# A nanobody against an ArsR-type helix-turn-helix protein

The target, an HTH arsR-type domain-containing protein from Actinomycetes: MAAAFKALSDPVRVRLLSLIASHPGGEAYVNTLSSAFDLTGPTISHHLRVLRNAGLIDCERRGTWVFYWVIPSALERLSAVLNVPAKTVP

The starting nanobody: QVQLVETGGGLVQPGGSLRLSCTASGFTLSKYIVTWYRQAPGKQRELVAVIDSAYGITNYTDSVRGRFTISRDNTKNMVYLQMNSLKPEDTAVYYCNVGRNTSWGQGTQVTVSS

Structure prediction before any mutation:
Amino acid sequence: MAAAFKALSDPVRVRLLSLIASHPGGEAYVNTLSSAFDLTGPTISHHLRVLRNAGLIDCERRGTWVFYWVIPSALERLSAVLNVPAKTVP
Amino acid sequence: QVQLVETGGGLVQPGGSLRLSCTASGFTLSKYIVTWYRQAPGKQRELVAVIDSAYGITNYTDSVRGRFTISRDNTKNMVYLQMNSLKPEDTAVYYCNVGRNTSWGQGTQVTVSS
Repeated sequence: MAAAFKALSDPVRVRLLSLIASHPGGEAYVNTLSSAFDLTGPTISHHLRVLRNAGLIDCERRGTWVFYWVIPSALERLSAVLNVPAKTVP
Repeated sequence: QVQLVETGGGLVQPGGSLRLSCTASGFTLSKYIVTWYRQAPGKQRELVAVIDSAYGITNYTDSVRGRFTISRDNTKNMVYLQMNSLKPEDTAVYYCNVGRNTSWGQGTQVTVSS
């Protein structure tokens, strides 16, 4: 659990998680995530790796393309630690 | 699961053009990543093109880059694959998909032959 909060102590990673979580089909294409920032591709990939290693997101390679999604149980556990009513959780 | 319907395939000579269409009933394509795949006989299904409709981001596999264009018409709830300069190697059944939550449709056959 502390690893998840540490992973989210960076504003880029908070925004990446939010972008991935808000995609209507439940997954996000890496080029879309990269396009939201004025950062290099390797820098975005580093941040995504930190989020994945913390258990917040997972990914799949389809050919040479990479797609990301949020692990829902990880978000539920974070919410439970913060003791916040979840009536509006997306 | 939601299903997509592919249309627009056919027989065409090398160098010709086709426009494939991808549509859905019961949900809005403009909110989803839409991917075109193709599968030749005896081969695994391969990615062709992707559009993240909400963000206007596209990409293509190298073998079709510059010849194929993926686009969308949100007023008609459609995604298109414009295929130009077709080659015999483009012969396949073409499928569209919206990621992990979609069953595969029947696809549409594209045959490039003289």

The site on the target centred on a loop running from His23 to Tyr29, flanked by a helix bearing Asn31 and Thr32 and by strands bearing Arg62, Trp65, Phe67 and Trp69. Nothing was assayed: all structures and effects on binding were predictions from a model.

Numbering is sequential along each chain, without antibody conventions. Every mutant carried two replacements in the nanobody and was compared with the baseline, the best design up to that point.

## The face over the target's Tyr29 and Thr32

For Ile33Phe with Ile57Val, the predicted outcome was a loss of affinity. Ile33 in CDR1 had rested on the target's Ala28, Tyr29 and Phe67, and Ile57 in CDR2 on its Tyr29 and Asn31. The mutant could not be placed reliably, though a phenyl ring may have crowded the first patch.

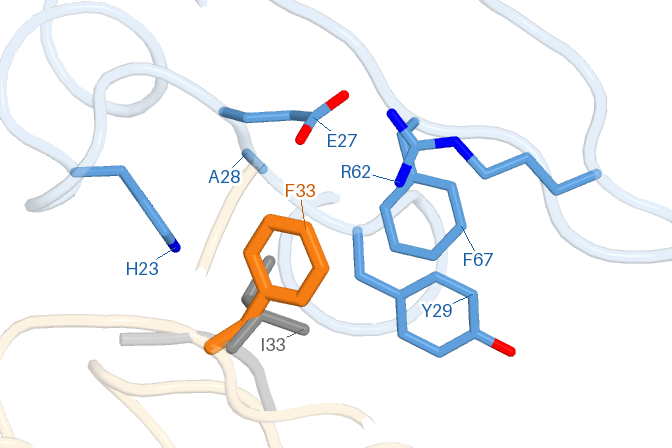
Ile33Phe near the target's Ala28, Tyr29 and Phe67, with the old side chain gray, the new one orange and target residues blue. Each close-up shows one of several predicted models, with close polar atoms joined by dashes; the text follows the consensus of the predictions, so the two can differ.

Asp52Glu with Asn59Gly was predicted to impair binding. In CDR2, Asp52 had hydrogen-bonded to the target's His23 and Thr32, while Asn59 had bonded to its Tyr29 and lain against Trp65. No dependable pose emerged. Glutamate may have overreached, and glycine had no side chain to offer.

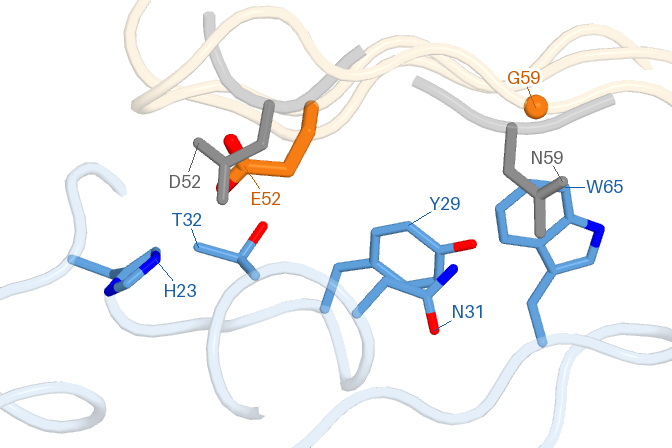
Asp52Glu and Asn59Gly near the target's His23, Tyr29, Thr32 and Trp65.

The Ile57Leu, Asn59Lys mutant, set against the baseline, was predicted to be a much weaker binder. Its position on the target was uncertain. Both original residues had touched the target's Tyr29, and a long, charged lysine was perhaps a poor substitute for a compact amide.

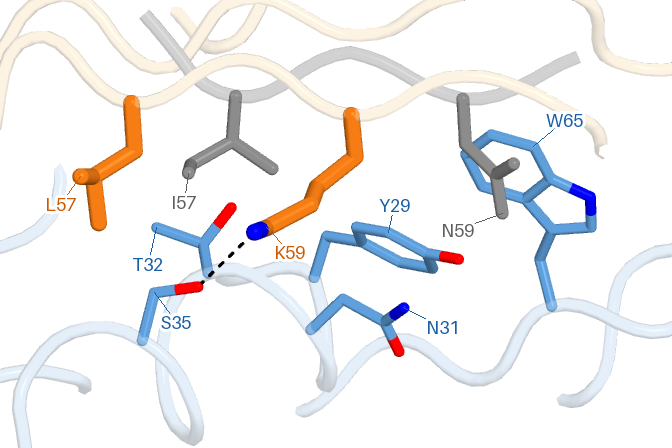
Asn59Lys and Ile57Leu near the target's Tyr29, Asn31 and Trp65.

Tyr32Ala with Asn59Thr gave a predicted loss of affinity, with no clear binding mode. Alanine removed the CDR1 ring that had covered the target's Pro24 and Gly25, and threonine may have been too short to bond to its Tyr29.

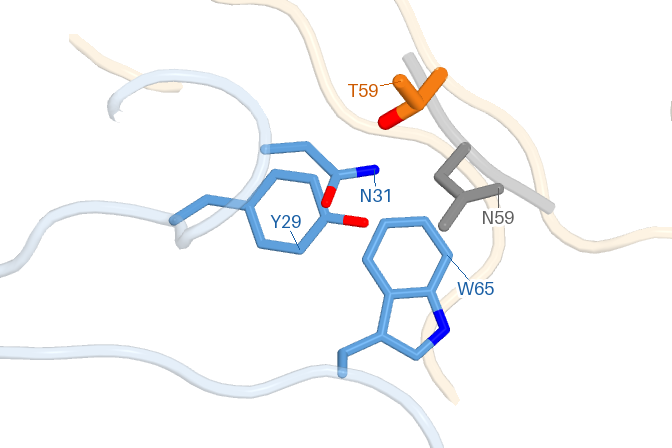
Asn59Thr near the target's Tyr29, Asn31 and Trp65.

Tyr32Phe with Asp52Asn was expected to impair binding severely. The pose was unresolved, although the changes were small: one removed a hydroxyl, the other a charge. Asparagine also trades an acceptor oxygen for a donor group, which might have upset the bonds to the target's His23 and Thr32.

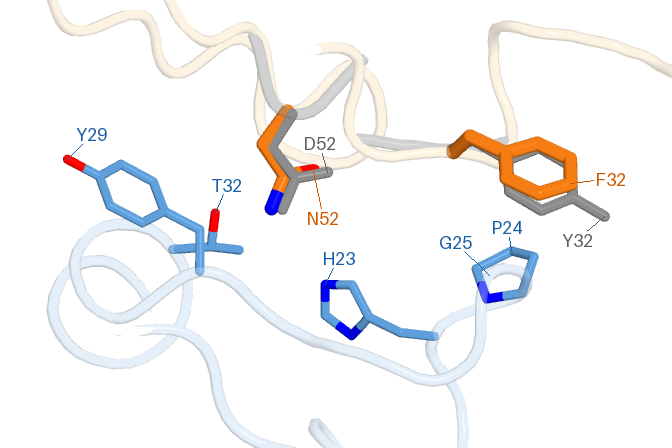
Asp52Asn and Tyr32Phe, laid onto the baseline pose, near the target's His23, Pro24 and Thr32.

The Asp52Arg, Asn101Val mutant was modelled as a far weaker binder and found no convincing placement. Asn101 in CDR3 had only grazed the target's Gly25, so suspicion fell on the bulky cation replacing a small, hydrogen-bonded acid.

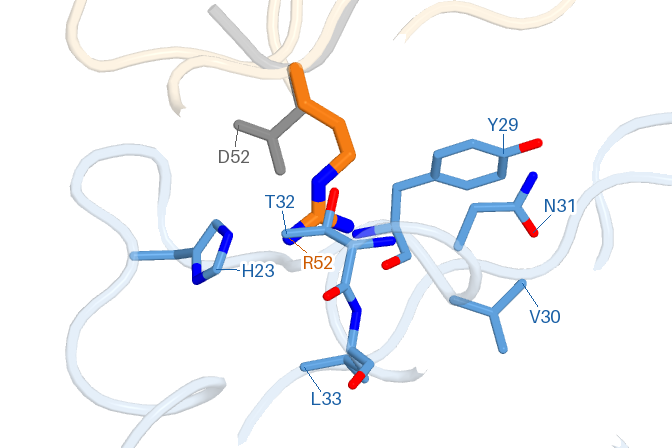
Asp52Arg, laid onto the baseline pose, near the target's His23, Tyr29 and Thr32.

## The aromatic patch and the Pro24 loop

For Ile57Gln with Asn101Gln, the prediction was essentially unchanged affinity. Gln57 merely brushed the target's Tyr29 and Asn31, where isoleucine had packed, and Gln101 made no lasting contact. The binder's Arg100 lost its salt bridge to the target's Glu27, while Asp52 gained a bond to the target's Tyr29 backbone. Such shifts may have cancelled out.

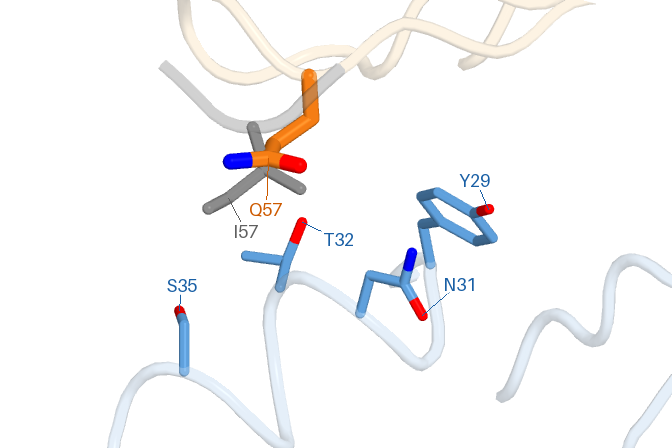
Ile57Gln near the target's Tyr29, Asn31 and Thr32.

Ile33Leu with Asn101Val was predicted to improve binding greatly, and this mutant became the baseline. Leu33 lay on the target's Tyr29 and Phe67, while Val101 skimmed its Pro24 to Gly26. The binder gained hydrogen bonds from Tyr32 to the target's Pro24 backbone and from framework Tyr37 to its Arg62, although Lys31 left the target's Pro24. Leucine branches farther from the backbone than isoleucine and may have seated the whole face better, but neither replacement was tested alone.

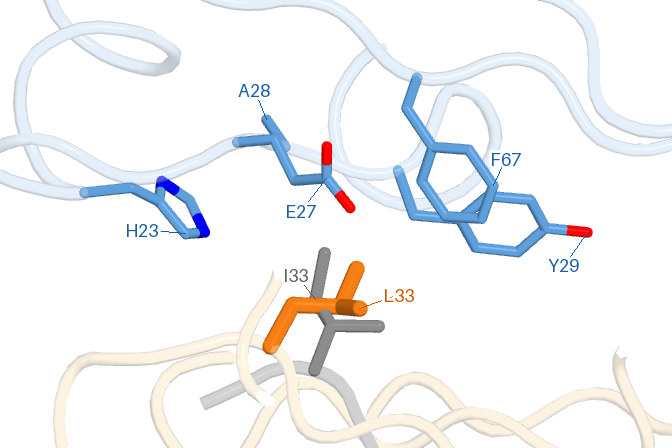
Ile33Leu near the target's Ala28, Tyr29 and Phe67.

The Tyr32His, Leu33Lys mutant was a far weaker predicted binder than this new baseline, with no trustworthy pose. Histidine probably could not match tyrosine's reach to the target's Pro24 backbone, and lysine brought a charge to the aromatic surface of its Tyr29 and Phe67.

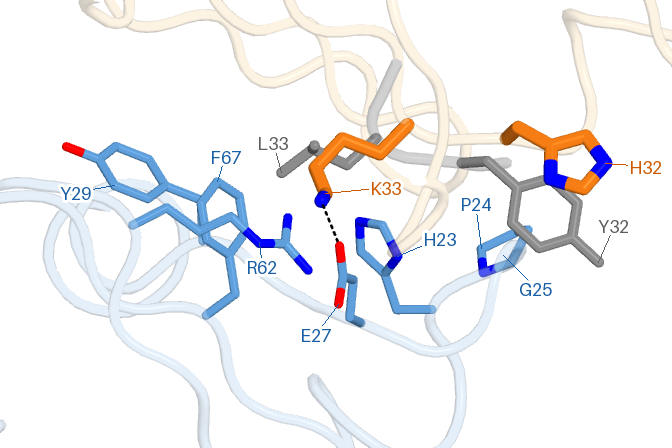
Leu33Lys and Tyr32His near the target's Pro24, Tyr29 and Phe67.

Leu33Val with Asp52Ser brought a large predicted loss of affinity. The complex was poorly defined. Both side chains were shorter, so valine may have fallen short of the target's Tyr29 and Phe67, and serine of its His23 and Thr32.

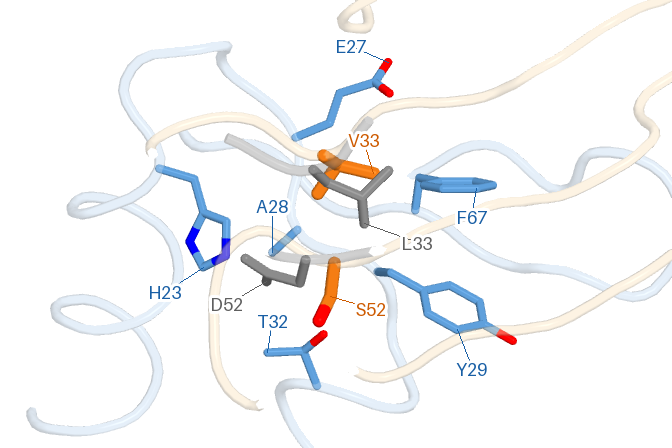
Leu33Val and Asp52Ser near the target's His23, Tyr29, Thr32 and Phe67.

## The CDR3 edge

Gly99Val with Val101Asn was computed to weaken binding greatly. Gly99 had scarcely met the target's Gly26 and Glu27, whereas valine pressed on its Glu60, Phe67 and Trp69. The restored Asn101 made no stable contact. The binder's Arg100 regained its salt bridge, but Tyr32 lost its hold on the target's Pro24, suggesting that the added bulk had shifted the nanobody.

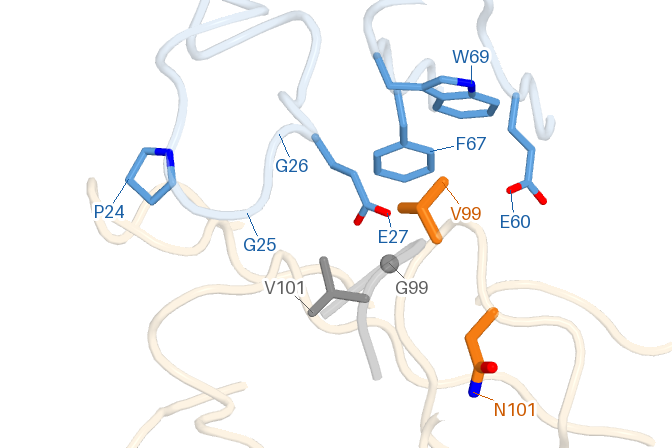
Gly99Val and Val101Asn near the target's Gly25, Glu60, Phe67 and Trp69.

The Gly99Tyr, Val101Ile mutant was computed to bind more weakly than the baseline. Tyr99 reached the target's Glu27 and Trp69, and Ile101 its Gly25, while the binder's Arg100 came away from Glu27. These contacts did not readily explain the decline.

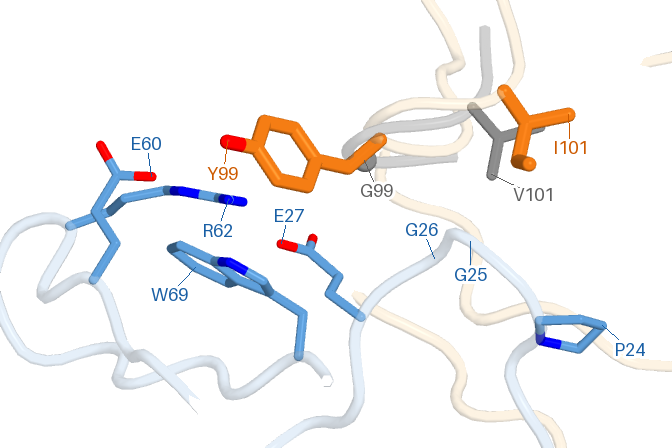
Gly99Tyr and Val101Ile near the target's Gly25, Glu27 and Trp69.

For Ile57Tyr with Gly99Arg, the predicted loss was large. Tyr57 gave up the target's Tyr29 and extended to its Ser35. Arg99 formed a salt bridge with the target's Glu60 but approached the like charge of its Arg62, and the binder's Tyr32 stopped packing on the target's Pro24. A new ion pair apparently could not offset these costs.

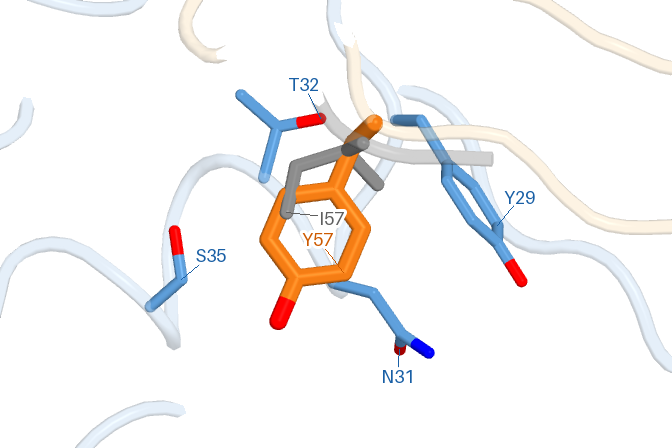
Ile57Tyr near the target's Tyr29, Asn31, Thr32 and Ser35.

Asn59Leu with Arg100Tyr was predicted to impair binding sharply, and no reliable arrangement was found. Leucine could not reproduce the asparagine's hydrogen bond to the target's Tyr29, and tyrosine removed a positive side chain that had lain against its Glu27 and Trp69.

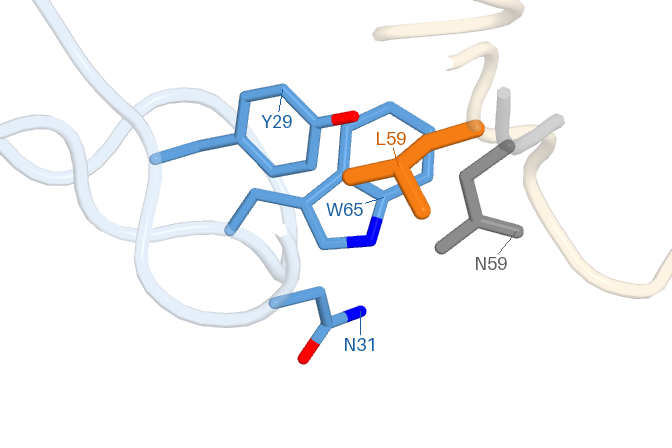
Asn59Leu near the target's Tyr29, Asn31 and Trp65.

## CDR2 and the surrounding surface

The Ala54Leu, Ile57Val mutant was predicted to be a stronger binder and became the baseline. Ala54 had made no consistent contact, but leucine reached the target's His23 and Thr32. Val57 kept isoleucine's contacts with the target's Tyr29, Asn31 and Thr32, and the binder's Tyr55 gained one with the target's Ala36. The added nonpolar coverage was a plausible cause, though the pair shared the credit.

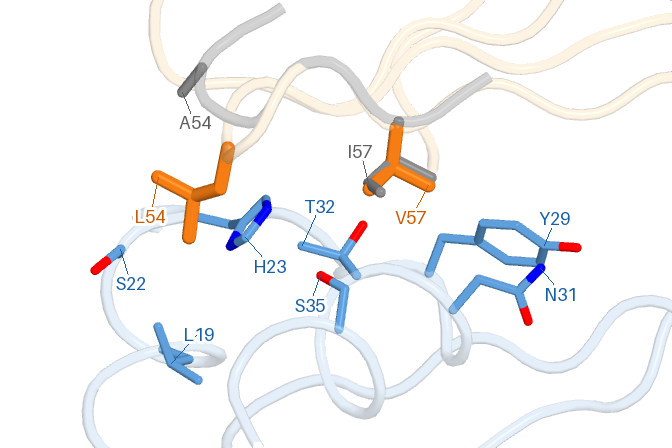
Ile57Val and Ala54Leu near the target's His23, Tyr29, Asn31 and Thr32.

Asp52His with Ser53Arg led to a large predicted loss of affinity and an indeterminate pose. Asp52 had bonded to the target's His23, Thr32 and Tyr29 backbone, a network histidine was unlikely to reproduce. Ser53 had only lightly touched the target's His23, and arginine may have been too large there.

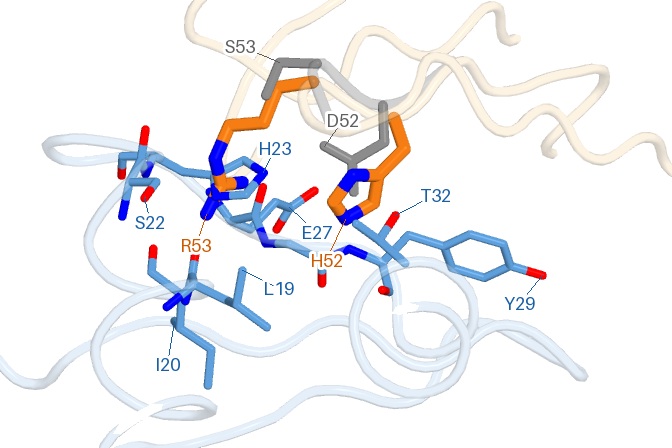
Asp52His and Ser53Arg, laid onto the baseline pose, near the target's His23, Tyr29 and Thr32.

Asp52Tyr with Leu54Met was predicted to reduce binding greatly. Tyr52 still lay against the target's His23 and Thr32 but made none of aspartate's hydrogen bonds, and Met54 lost leucine's contacts. The binder's Leu33 also left the target's Ala28 and Phe67. New backbone bonds elsewhere seemingly did not compensate.

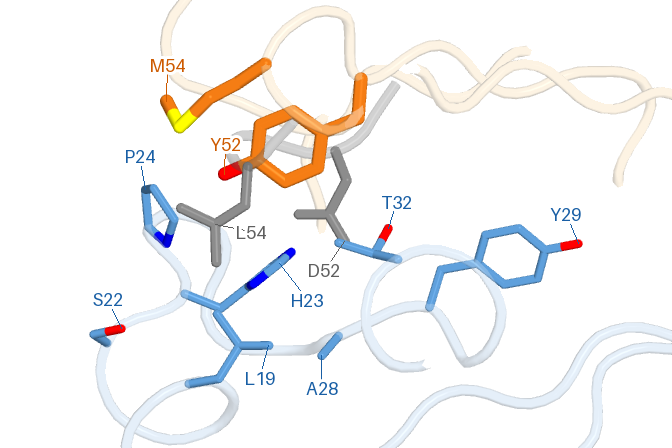
Asp52Tyr and Leu54Met near the target's His23, Tyr29 and Thr32.

The Leu33Ala, Tyr55Phe mutant was expected to be a much weaker binder than the baseline. Ala33 no longer reached the target's Ala28, Tyr29 or Phe67. Phe55 stayed on its Leu19 and Thr32 but lost Ala36 and, lacking a hydroxyl, the bond to Arg15. The hydrogen bonds from the binder's Tyr32 and Tyr37 also disappeared, suggesting a wider loosening.

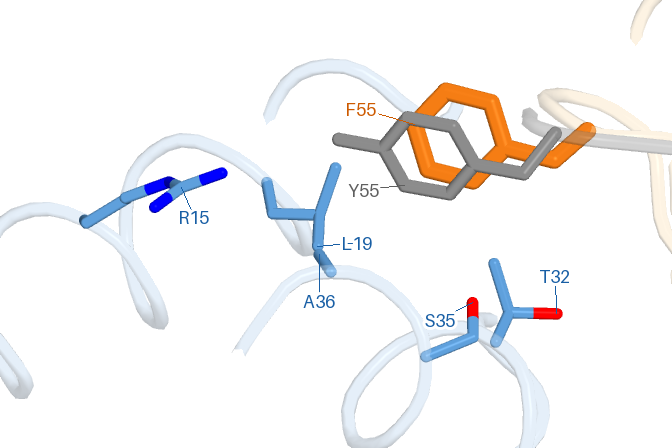
Tyr55Phe near the target's Arg15, Leu19, Thr32 and Ala36.

For Val50His with Arg100Val, the predicted outcome was a large loss, with no secure placement. Val50 in CDR2 had sat among the target's Tyr29, Trp65 and Phe67, where a larger, polar ring may have fitted badly. Valine at 100 probably could not span the target's Glu27 and Trp69 as arginine had.

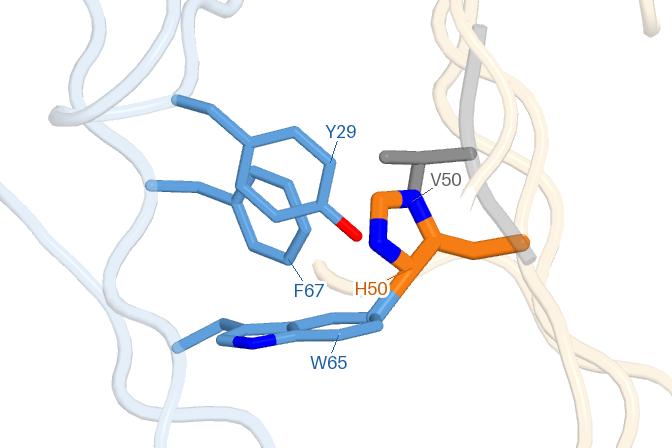
Val50His near the target's Tyr29, Trp65 and Phe67.

## What the target wants

The best design carried Ile33Leu, Ala54Leu, Ile57Val and Asn101Val. It had a confidently modelled interface and was predicted to bind far more strongly than the starting nanobody.

Its sequence: QVQLVETGGGLVQPGGSLRLSCTASGFTLSKYLVTWYRQAPGKQRELVAVIDSLYGVTNYTDSVRGRFTISRDNTKNMVYLQMNSLKPEDTAVYYCNVGRVTSWGQGTQVTVSS

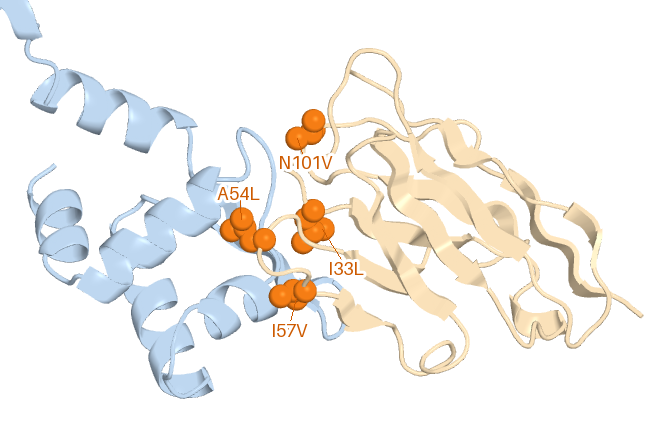
The final complex, with the target pale blue, the binder pale orange and side chains that differ from the start as orange spheres.

The predictions favored aliphatic side chains on the target's aromatic patch of Tyr29, Trp65 and Phe67, supplied by the binder's Leu33, Leu47 and Val50. Beside the target's Thr32, they favored leucine at binder position 54 and valine at 57.

Short polar residues anchored this packing: the binder's Asp52 to the target's His23, Thr32 and Tyr29 backbone, and Asn59 to the Tyr29 residue. Around the rim, the binder's Tyr32, Tyr37 and Tyr55 bonded to the target's Pro24 backbone, Arg62 and Arg15, respectively. In CDR3, the favored arrangement was Gly99, Arg100 against the target's Glu27 and Trp69, and a lightly engaged Val101.

Because replacements came in pairs, individual effects remained inferences. With that caution, the predictions argued against replacing the binder's Asp52 or Asn59, adding bulk at 99, removing the rim hydroxyls, or putting a small, charged or aromatic side chain at 33.